Mutating a nanobody against a SiaC family protein

The target was a SiaC family regulatory phosphoprotein domain-containing protein from Bacteroidota.

Target sequence: MGYLKIDATEDSPEVLLDADLSIFQIMGNSTPEDVNQVYKPIIDWLETDGSHLDHCQCKLFFRYLSSSSHHMVFNMLRKLNSMHNRGRKLTIEWAYENIDDDMLRLGLDFSSILEIPFEFSPRN

Starting nanobody sequence: QVQLVESGGGLVRTGGSLRLSCAASGSIPLSLSAKWYRQAPGLQREWIATILIILPRQYASSVEGRFTGSRENEETVYLYLNNLEPEDTAVYYCEVYDYKTGENYWGQGTQVTVSS

The predicted pose of the binder on its target:
Amino acid sequence: MGYLKIDATEDSPEVLLDADLSIFQIMGNSTPEDVNQVYKPIIDWLETDGSHLDHCQCKLFFRYLSSSSHHMVFNMLRKLNSMHNRGRKLTIEWAYENIDDDMLRLGLDFSSILEIPFEFSPRN
Amino acid sequence: QVQLVESGGGLVRTGGSLRLSCAASGSIPLSLSAKWYRQAPGLQREWIATILIILPRQYASSVEGRFTGSRENEETVYLYLNNLEPEDTAVYYCEVYDYKTGENYWGQGTQVTVSS
């Protein structure tokens, strides 16, 4: 089954993944005490039930990211990047609040070290 | 027009140090990620460092531990070259990508020459 849904909490994002429908969406805050609890299920999904994900604009909209979340977000992006480099048609939409210069800069940093295409999408 | 200007190159003895700078002239600040490359005579341009804004700096294995990047402000990036060897002799370039226009900007380069 290529479907995974996790509801948002105050300190963890909403996750909606469906490889059959080409849906990869993560939205909200990421300030958890244990970043593995948030991101390991997503990375495991990409390696198992979601490994056939293709033709997908992967949408990421973080309102807040702790520094420990940066590392796990990067690991998740590296997995998507690897799939892209092996022929999958994947892209990243990095959405950010218009006034959040640091979130934009973080997305730019990720984009500069990965090959997968990024589209930057300001939000009001 | 935005221009990148590298400076700080020169002639230095083996074991010496230099500080290279990359400065933007014009309206695009170097608050974006900057990359450093070098090109020795007869060789292809080699990536050596990426000076990220939020994330830790990235270095090629050939220079890791000897070269250090830093950011002075939104318009100037430095590359400190320490423990220089003759093999480090090259023209050093910086590159900045402007995500709004999709354009890459390069400087004209600064020559580093390391003598024994």
């Amino acid at each position: 089954m290529g479907y995974l849904k996790i509801d948002a909490t105050e300190d963890s994002p909403e996750v909606l993944l469906d490889a059959d429908l080409s849906i990869f969406q993560i939205m909200g805050n990421s300030t958890p005490e244990d970043v593995n609890q948030v991101y390991k299920p997503i990375i495991d999904w990409l390696e198992t039930d979601g490994s056939h994900l293709d033709h997908c604009q992967c949408k990421l909209f973080f309102r807040y990211l702790s520094s420990s979340s940066h590392h796990m977000v990067f690991n998740m992006l590296r997995k998507l990047n690897s799939m892209h480099n092996r022929g999958r048609k994947l892209t990243i939409e990095w959405a950010y609040e218009n006034i959040d210069d640091d979130m934009l800069r973080l997305g730019l940093d990720f984009s500069s070290i990965l090959e997968i295409p990024f589209e930057f999408s300001p939000r009001n | 027009q935005v221009q990148l200007v590298e400076s700080g190159g020169g002639l230095v003895r083996t074991g010496g140090s230099l500080r290279l700078s990359c400065a933007a002239s014009g309206s695009i600040p170097l608050s974006l990620s900057a990359k450093w490359y070098r090109q020795a005579p007869g060789l292809q341009r080699e990536w050596i460092a990426t000076i990220l804004i939020i994330l830790p700096r990235q270095y090629a294995s050939s220079v890791e531990g000897r070269f250090t990047g830093s950011r002075e402000n939104e318009e100037t990036v430095y590359l400190y070259l320490n423990n220089l060897e003759p093999e480090d002799t090259a023209v050093y370039y910086c590159e900045v990508y402007d995500y709004k226009t999709g354009e890459n900007y390069w400087g004209q380069g600064t020559q580093v020459t390391v003598s024994s």

All structures and binding outcomes here were computed, and none was measured.

The first variant, S33P/I53F/Y97H (numbered sequentially along the chain), had a higher predicted affinity than the starting design. In the binder's CDR1, Ser33 had hydrogen-bonded to target Asp109, whereas Pro33 rested against target Leu108 and Ser112. In CDR2, Phe53 did what Ile53 had done, lying against target Arg105 and bonding to Asp109 through its backbone. Neither Tyr97 nor His97 made lasting contact. Proline's compact, rigid ring may have suited the target's helical surface, but the mutations came together, so none could take the credit. This variant became the reference, the best design so far and the base for further mutations.

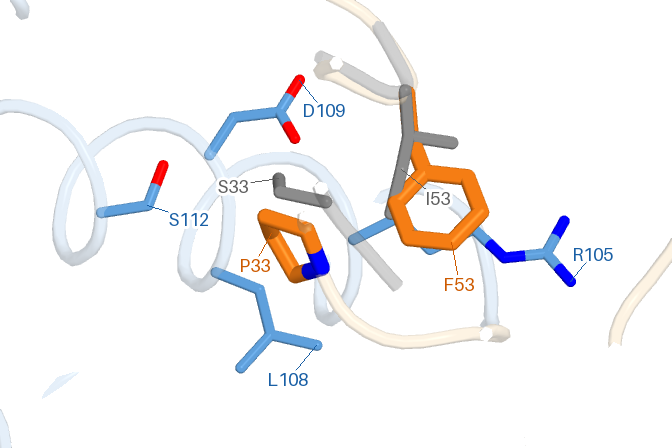
S33P and I53F beside target Arg105, Leu108, Asp109 and Ser112, with old side chains in gray, new ones in orange and target residues in blue. Here and below, any dashes link polar atoms that lie close in one sampled model; the discussion ignores those that don't recur across predictions.

Once S31D was made, the binder was predicted to grip the target about as tightly as the reference did. Ser31 in CDR1 had no stable partner, and Asp31 formed a salt bridge with target Arg105. Surface charge pairs often barely repay the cost of shedding water, which may explain the lack of gain. The mutation was set aside.

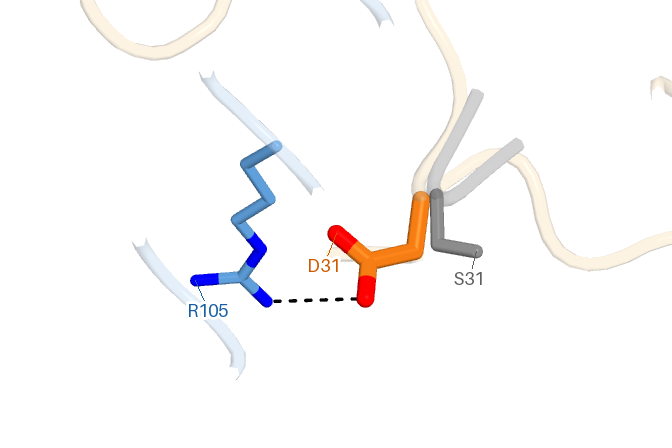
S31D with target Arg105.

Carrying L55F, the binder was impaired in modelled binding. Leu55 in CDR2 had nestled against target Leu106, Asp109 and Phe110. Phe55 kept the backbone bond to Asp109 and reached target His70 and Phe74, but stopped packing against Asp109. Binder Ile54 traded its packing on Arg105 for Asp109, and binder Lys35 lost its packing on Ser112. The larger ring perhaps extended its reach at the expense of the surrounding fit, and Leu55 stayed.

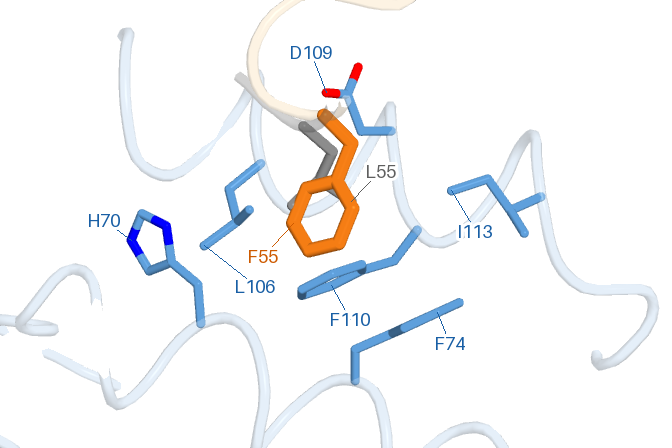
L55F among target His70, Phe74, Leu106, Asp109, Phe110 and Ile113.

Introducing S31D/A34V into CDR1 raised the predicted affinity. Asp31, replacing the unengaged serine, this time only grazed target Leu108, and neither Ala34 nor Val34 held a contact with the target. Since S31D alone had been neutral, the gain pointed to Val34, either by itself or with Asp31. The contacts did not explain it, though valine may have supported the loop from within. Both mutations entered the reference.

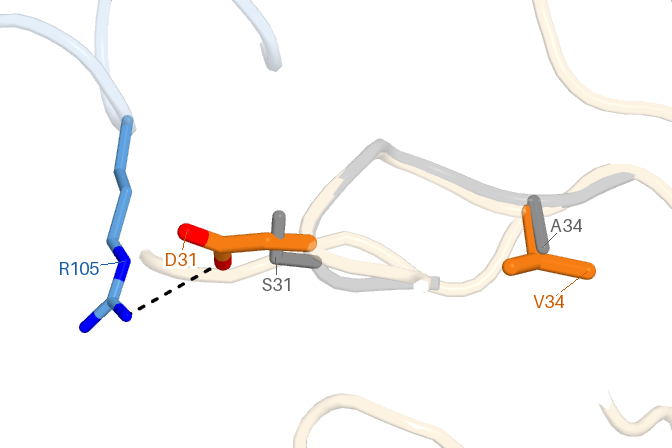
S31D and A34V with target Arg105.

For P33A/L52M/L55K, the predicted outcome was a large loss of affinity. In the reference, Pro33 had touched target Leu108 and Ser112, Leu52 in CDR2 had met Asp109 and Ile113, and Leu55 had covered Leu106, Asp109 and Phe110. The variant could not be placed reliably on the target, so its contacts were unknown. Losing the proline and putting a charge on a largely hydrophobic patch were both plausible causes. The variant was dropped.

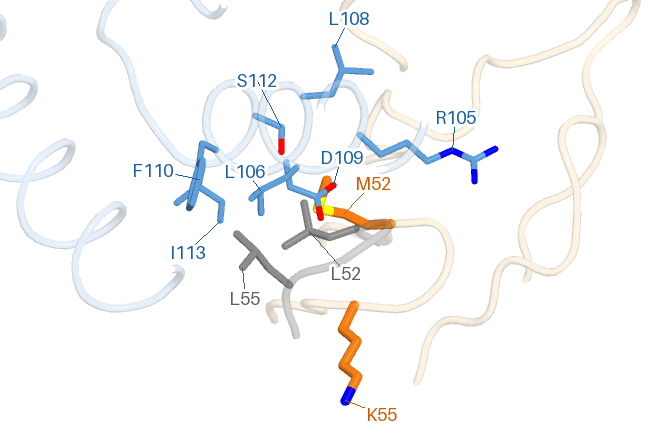
L55K and L52M laid onto the earlier design's pose, near target Leu106, Asp109, Phe110 and Ile113.

With D31G/L52M/F53Y, computed binding held. Gly31 gave up the aspartate's faint touch on target Leu108. Met52 lay against Asp109 and Ile113 as leucine had, and Tyr53 preserved both the packing on Arg105 and the backbone bond to Asp109. The conservative CDR2 replacements apparently did the same jobs as the originals, and the reference was unchanged.

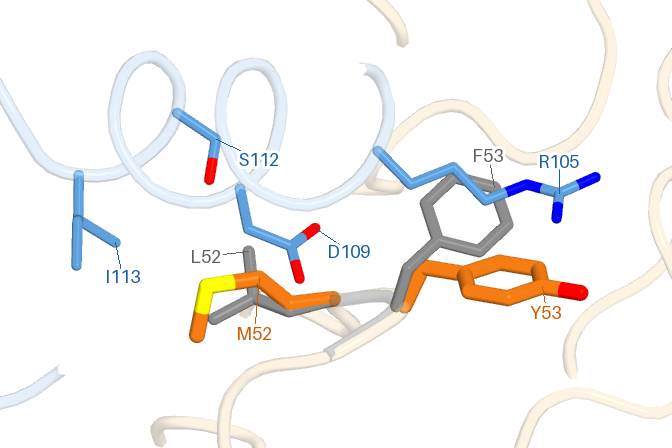
L52M and F53Y with target Arg105, Asp109, Ser112 and Ile113.

The I28E variant's modelled affinity was higher than that of the reference. Neither isoleucine nor glutamate at this CDR1 position made steady contact with the target, and a salt bridge from binder Glu74 to target Arg105 disappeared, so these contact changes offered no explanation. An indirect effect on loop shape or overall charge was possible. This variant became the reference, and in its structure binder Asp31 paired with Arg105.

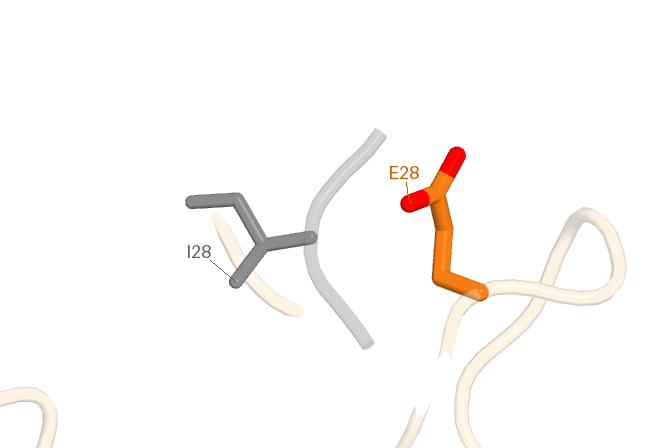
I28E with the old binder laid onto the new pose and no target residue near enough to draw.

Once P33T was made, the binder was expected to grip far more loosely than the reference. Thr33 still touched target Ser112 but lost proline's contact with Leu108. Threonine is close to proline in size, so the drop suggested that the ring's shape or its restraint on the backbone mattered. Pro33 was retained.

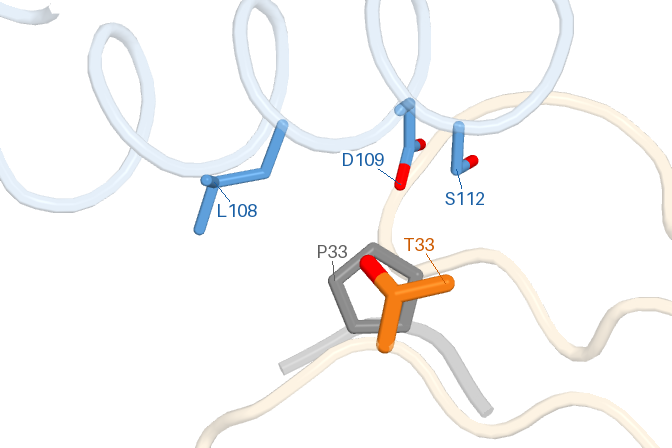
P33T with target Leu108, Asp109 and Ser112.

Carrying P33Y, the binder was greatly impaired in predicted binding. Tyr33 likewise kept target Ser112 and lost Leu108. Binder Lys35 stopped packing against Ser112, while binder Glu74 regained its salt bridge to Arg105. A large aromatic ring seemed a poor substitute for proline's small one, and the reference stood.

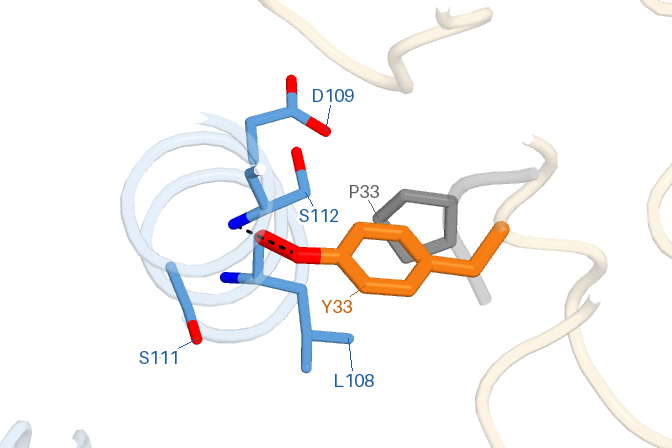
P33Y with target Leu108, Asp109, Ser111 and Ser112.

Introducing Y99R lowered the computed affinity. Tyr99 in CDR3 had lain on a hydrophobic patch formed by target Leu104, Leu108 and Phe120. Arg99 instead hydrogen-bonded to the side chain and backbone of target Ser111, and binder Lys35 lost its packing on Ser112. The new polar bonds probably could not replace the fit of an aromatic ring on that patch, so Tyr99 stayed.

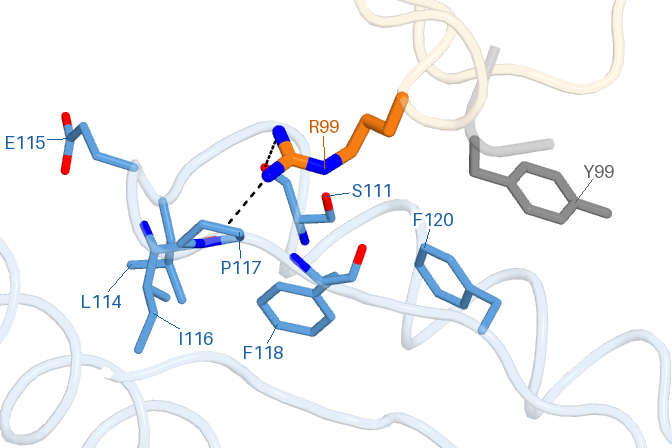
Y99R with target Ser111, Leu114, Phe118, Phe120 and nearby residues.

For P33M, the prediction was a large loss of affinity. Met33 kept proline's contacts with target Leu108 and Ser112 and added Asp109, while binder Phe53 gained packing against Leu108 and Asp109. The contacts therefore did not account for the loss. Touching Leu108 was evidently not enough, which made proline's rigidity or exact shape the likelier requirement. The mutation was discarded.

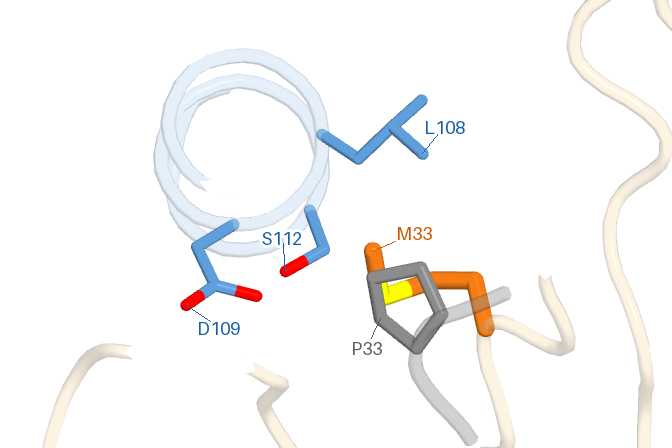
P33M with target Leu108, Asp109 and Ser112.

With P33T/I54F/L55I, modelled binding worsened sharply. Thr33 again lost target Leu108. In CDR2, Phe54 kept isoleucine's contacts with target Asp102, Arg105 and Leu106, while Ile55 exchanged Leu106 for Ile113, and both retained their backbone bonds to Asp109. Binder Phe53 gained packing on Asp109, but Lys35 lost both its packing and its hydrogen bond to target Ser112. P33T alone had caused a large predicted drop, so the other mutations could not be judged here. None was carried forward.

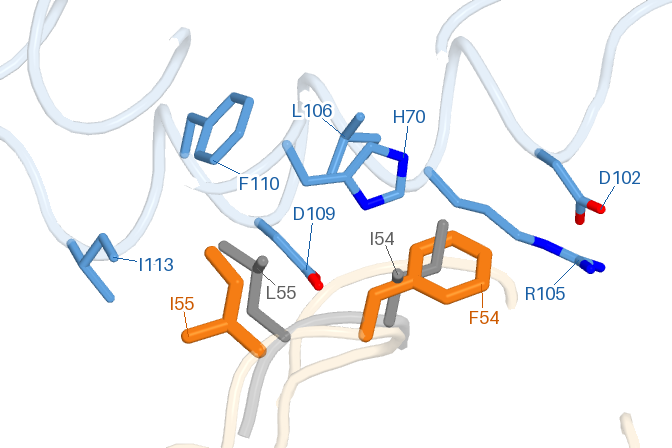
I54F and L55I with target Asp102, Arg105, Leu106, Asp109, Phe110 and Ile113.

The P33N variant's predicted affinity was lower than that of the reference. Asn33 stayed against target Ser112 and hydrogen-bonded to Asp109, Ser112 and the backbone of Leu108. Proline's packing on Leu108 was gone, as was the salt bridge from binder Asp31 to Arg105. The new bonds may have made the loss milder than with threonine, tyrosine or methionine, but proline kept its place.

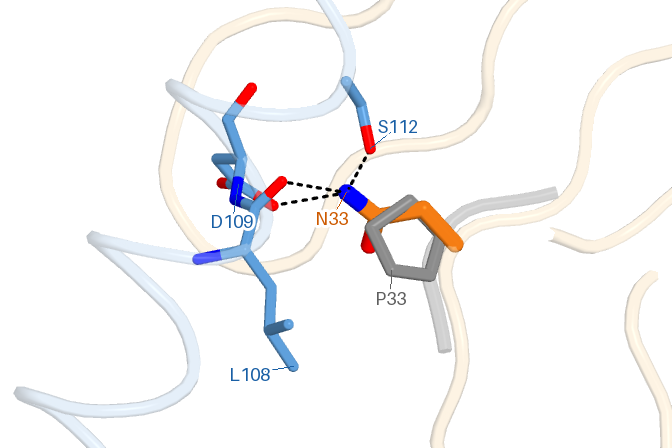
P33N with target Leu108, Asp109 and Ser112.

Once I54F was made alone, the binder was expected to hold on about as tightly as the reference. Like Ile54, Phe54 met target Asp102, Arg105 and Leu106 and bonded to Asp109 through its backbone. Binder Phe53 gained packing on Asp109, while Lys35 and Leu55 lost theirs on Ser112 and Leu106, respectively. The position seemed to tolerate a larger hydrophobic group without profiting from it, and Ile54 remained.

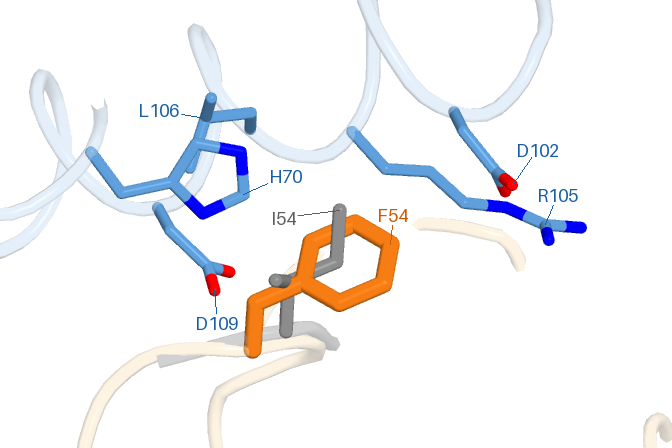
I54F with target His70, Asp102, Arg105, Leu106 and Asp109.

Carrying L52G/F53L, the binder was weaker in computed binding. Leu52 had sat against target Asp109 and Ile113, but Gly52 only brushed Asp109. Leu53 kept phenylalanine's contacts and added Leu108, while binder Asp31 lost its salt bridge to Arg105. Removing the side chain at 52 plausibly left a gap and loosened the loop, although that mutation was not tested alone. The pair was dropped.

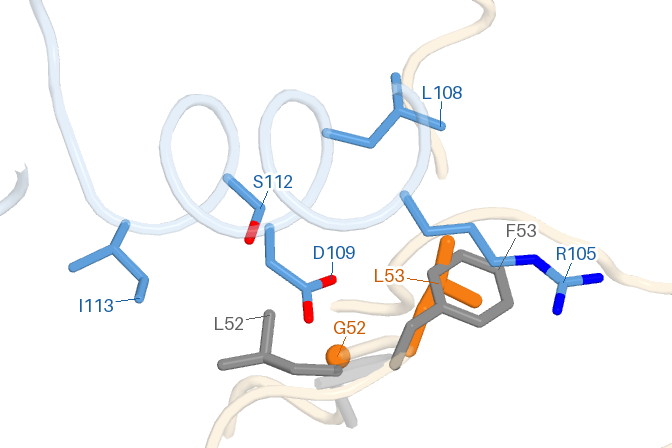
F53L and L52G with target Arg105, Leu108, Asp109, Ser112 and Ile113.

Introducing T50S/F53L/Y99R lowered the predicted affinity. In CDR2, Ser50 lost threonine's marginal contact with target Ser112, and Leu53 again added Leu108. Arg99 hydrogen-bonded to target Ser111 and this time lay against Leu108 and Phe120, but lacked tyrosine's contact with Leu104. The outcome resembled that of Y99R alone, so arginine may have been enough to explain it. The reference was kept.

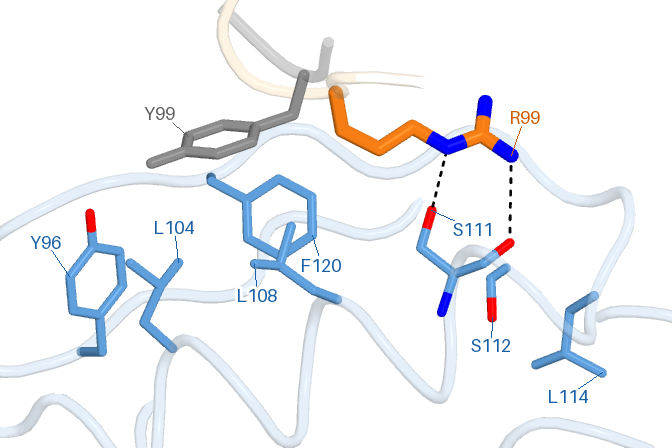
Y99R with target Tyr96, Leu104, Leu108, Ser111 and Phe120.

For L52Y/L55F, the computed outcome was a large loss of affinity. Both aromatic residues touched the same target residues as the leucines they replaced, and the changes appeared elsewhere. Binder Phe53 gained Leu108, but Asp31 lost its salt bridge to Arg105, Lys35 its packing on Ser112, and Tyr99 its contact with Leu104. The extra bulk may have shifted the binder on the target, consistent with L55F alone. Neither mutation was kept.

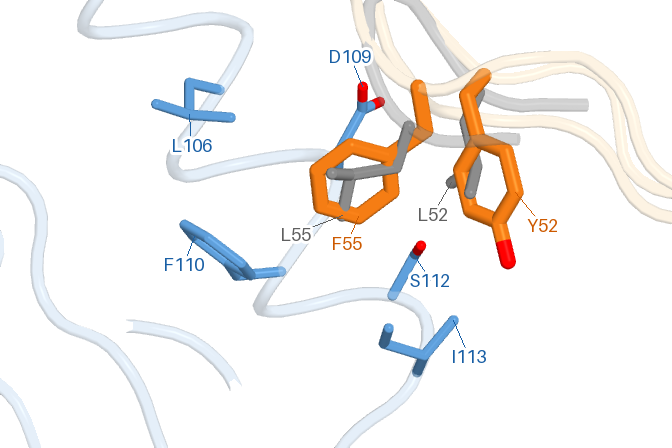
L55F and L52Y with target Leu106, Asp109, Phe110, Ser112 and Ile113.

The best design overall was I28E/S31D/S33P/A34V/I53F/Y97H. It was predicted to bind far better than the starting nanobody, and its interface was modelled with confidence.

Final sequence: QVQLVESGGGLVRTGGSLRLSCAASGSEPLDLPVKWYRQAPGLQREWIATILFILPRQYASSVEGRFTGSRENEETVYLYLNNLEPEDTAVYYCEVHDYKTGENYWGQGTQVTVSS

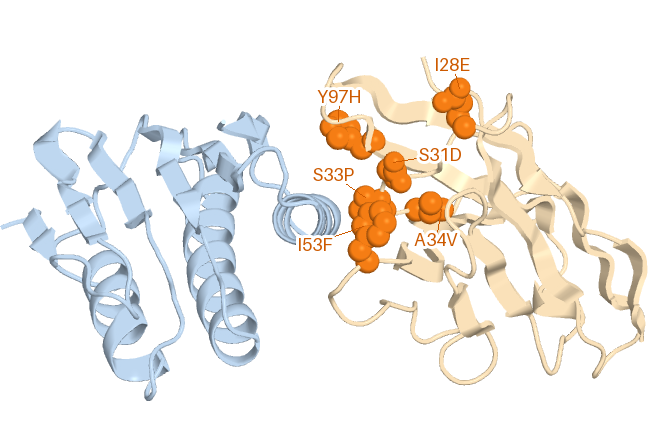
The whole final complex, with the target in pale blue, the binder in pale orange and side chains that differ from the start as orange spheres.

Taken together, the predictions favored a close, largely hydrophobic fit along the target's helical surface from Asp102 to Ile113, with the backbone of binder residues 53 to 55 hydrogen-bonded to target Asp109. They favored leucine at binder position 55, against target Leu106 and Phe110, and a medium-sized hydrophobic residue at 52, against Ile113, where methionine also passed in combination. Binder positions 53 and 54, beside target Arg105, looked more permissive, accepting phenylalanine or tyrosine at 53 and isoleucine or phenylalanine at 54.

Outside CDR2, the predictions favored binder Pro33 against target Leu108 and Ser112, and an aromatic Tyr99 over Leu104, Leu108 and Phe120. Binder Lys35, never mutated, bonded to the backbone of Ser112. Glu28 and Val34 appeared to help indirectly, whereas Asp31's salt bridge brought no predicted gain by itself. The changes to avoid were replacing Pro33 and putting arginine at 99 or phenylalanine at 55. Lysine at 55 and glycine or tyrosine at 52 were also suspect, though seen only in combinations. Extra contacts did not reliably improve predicted binding, particularly when they disturbed the existing fit.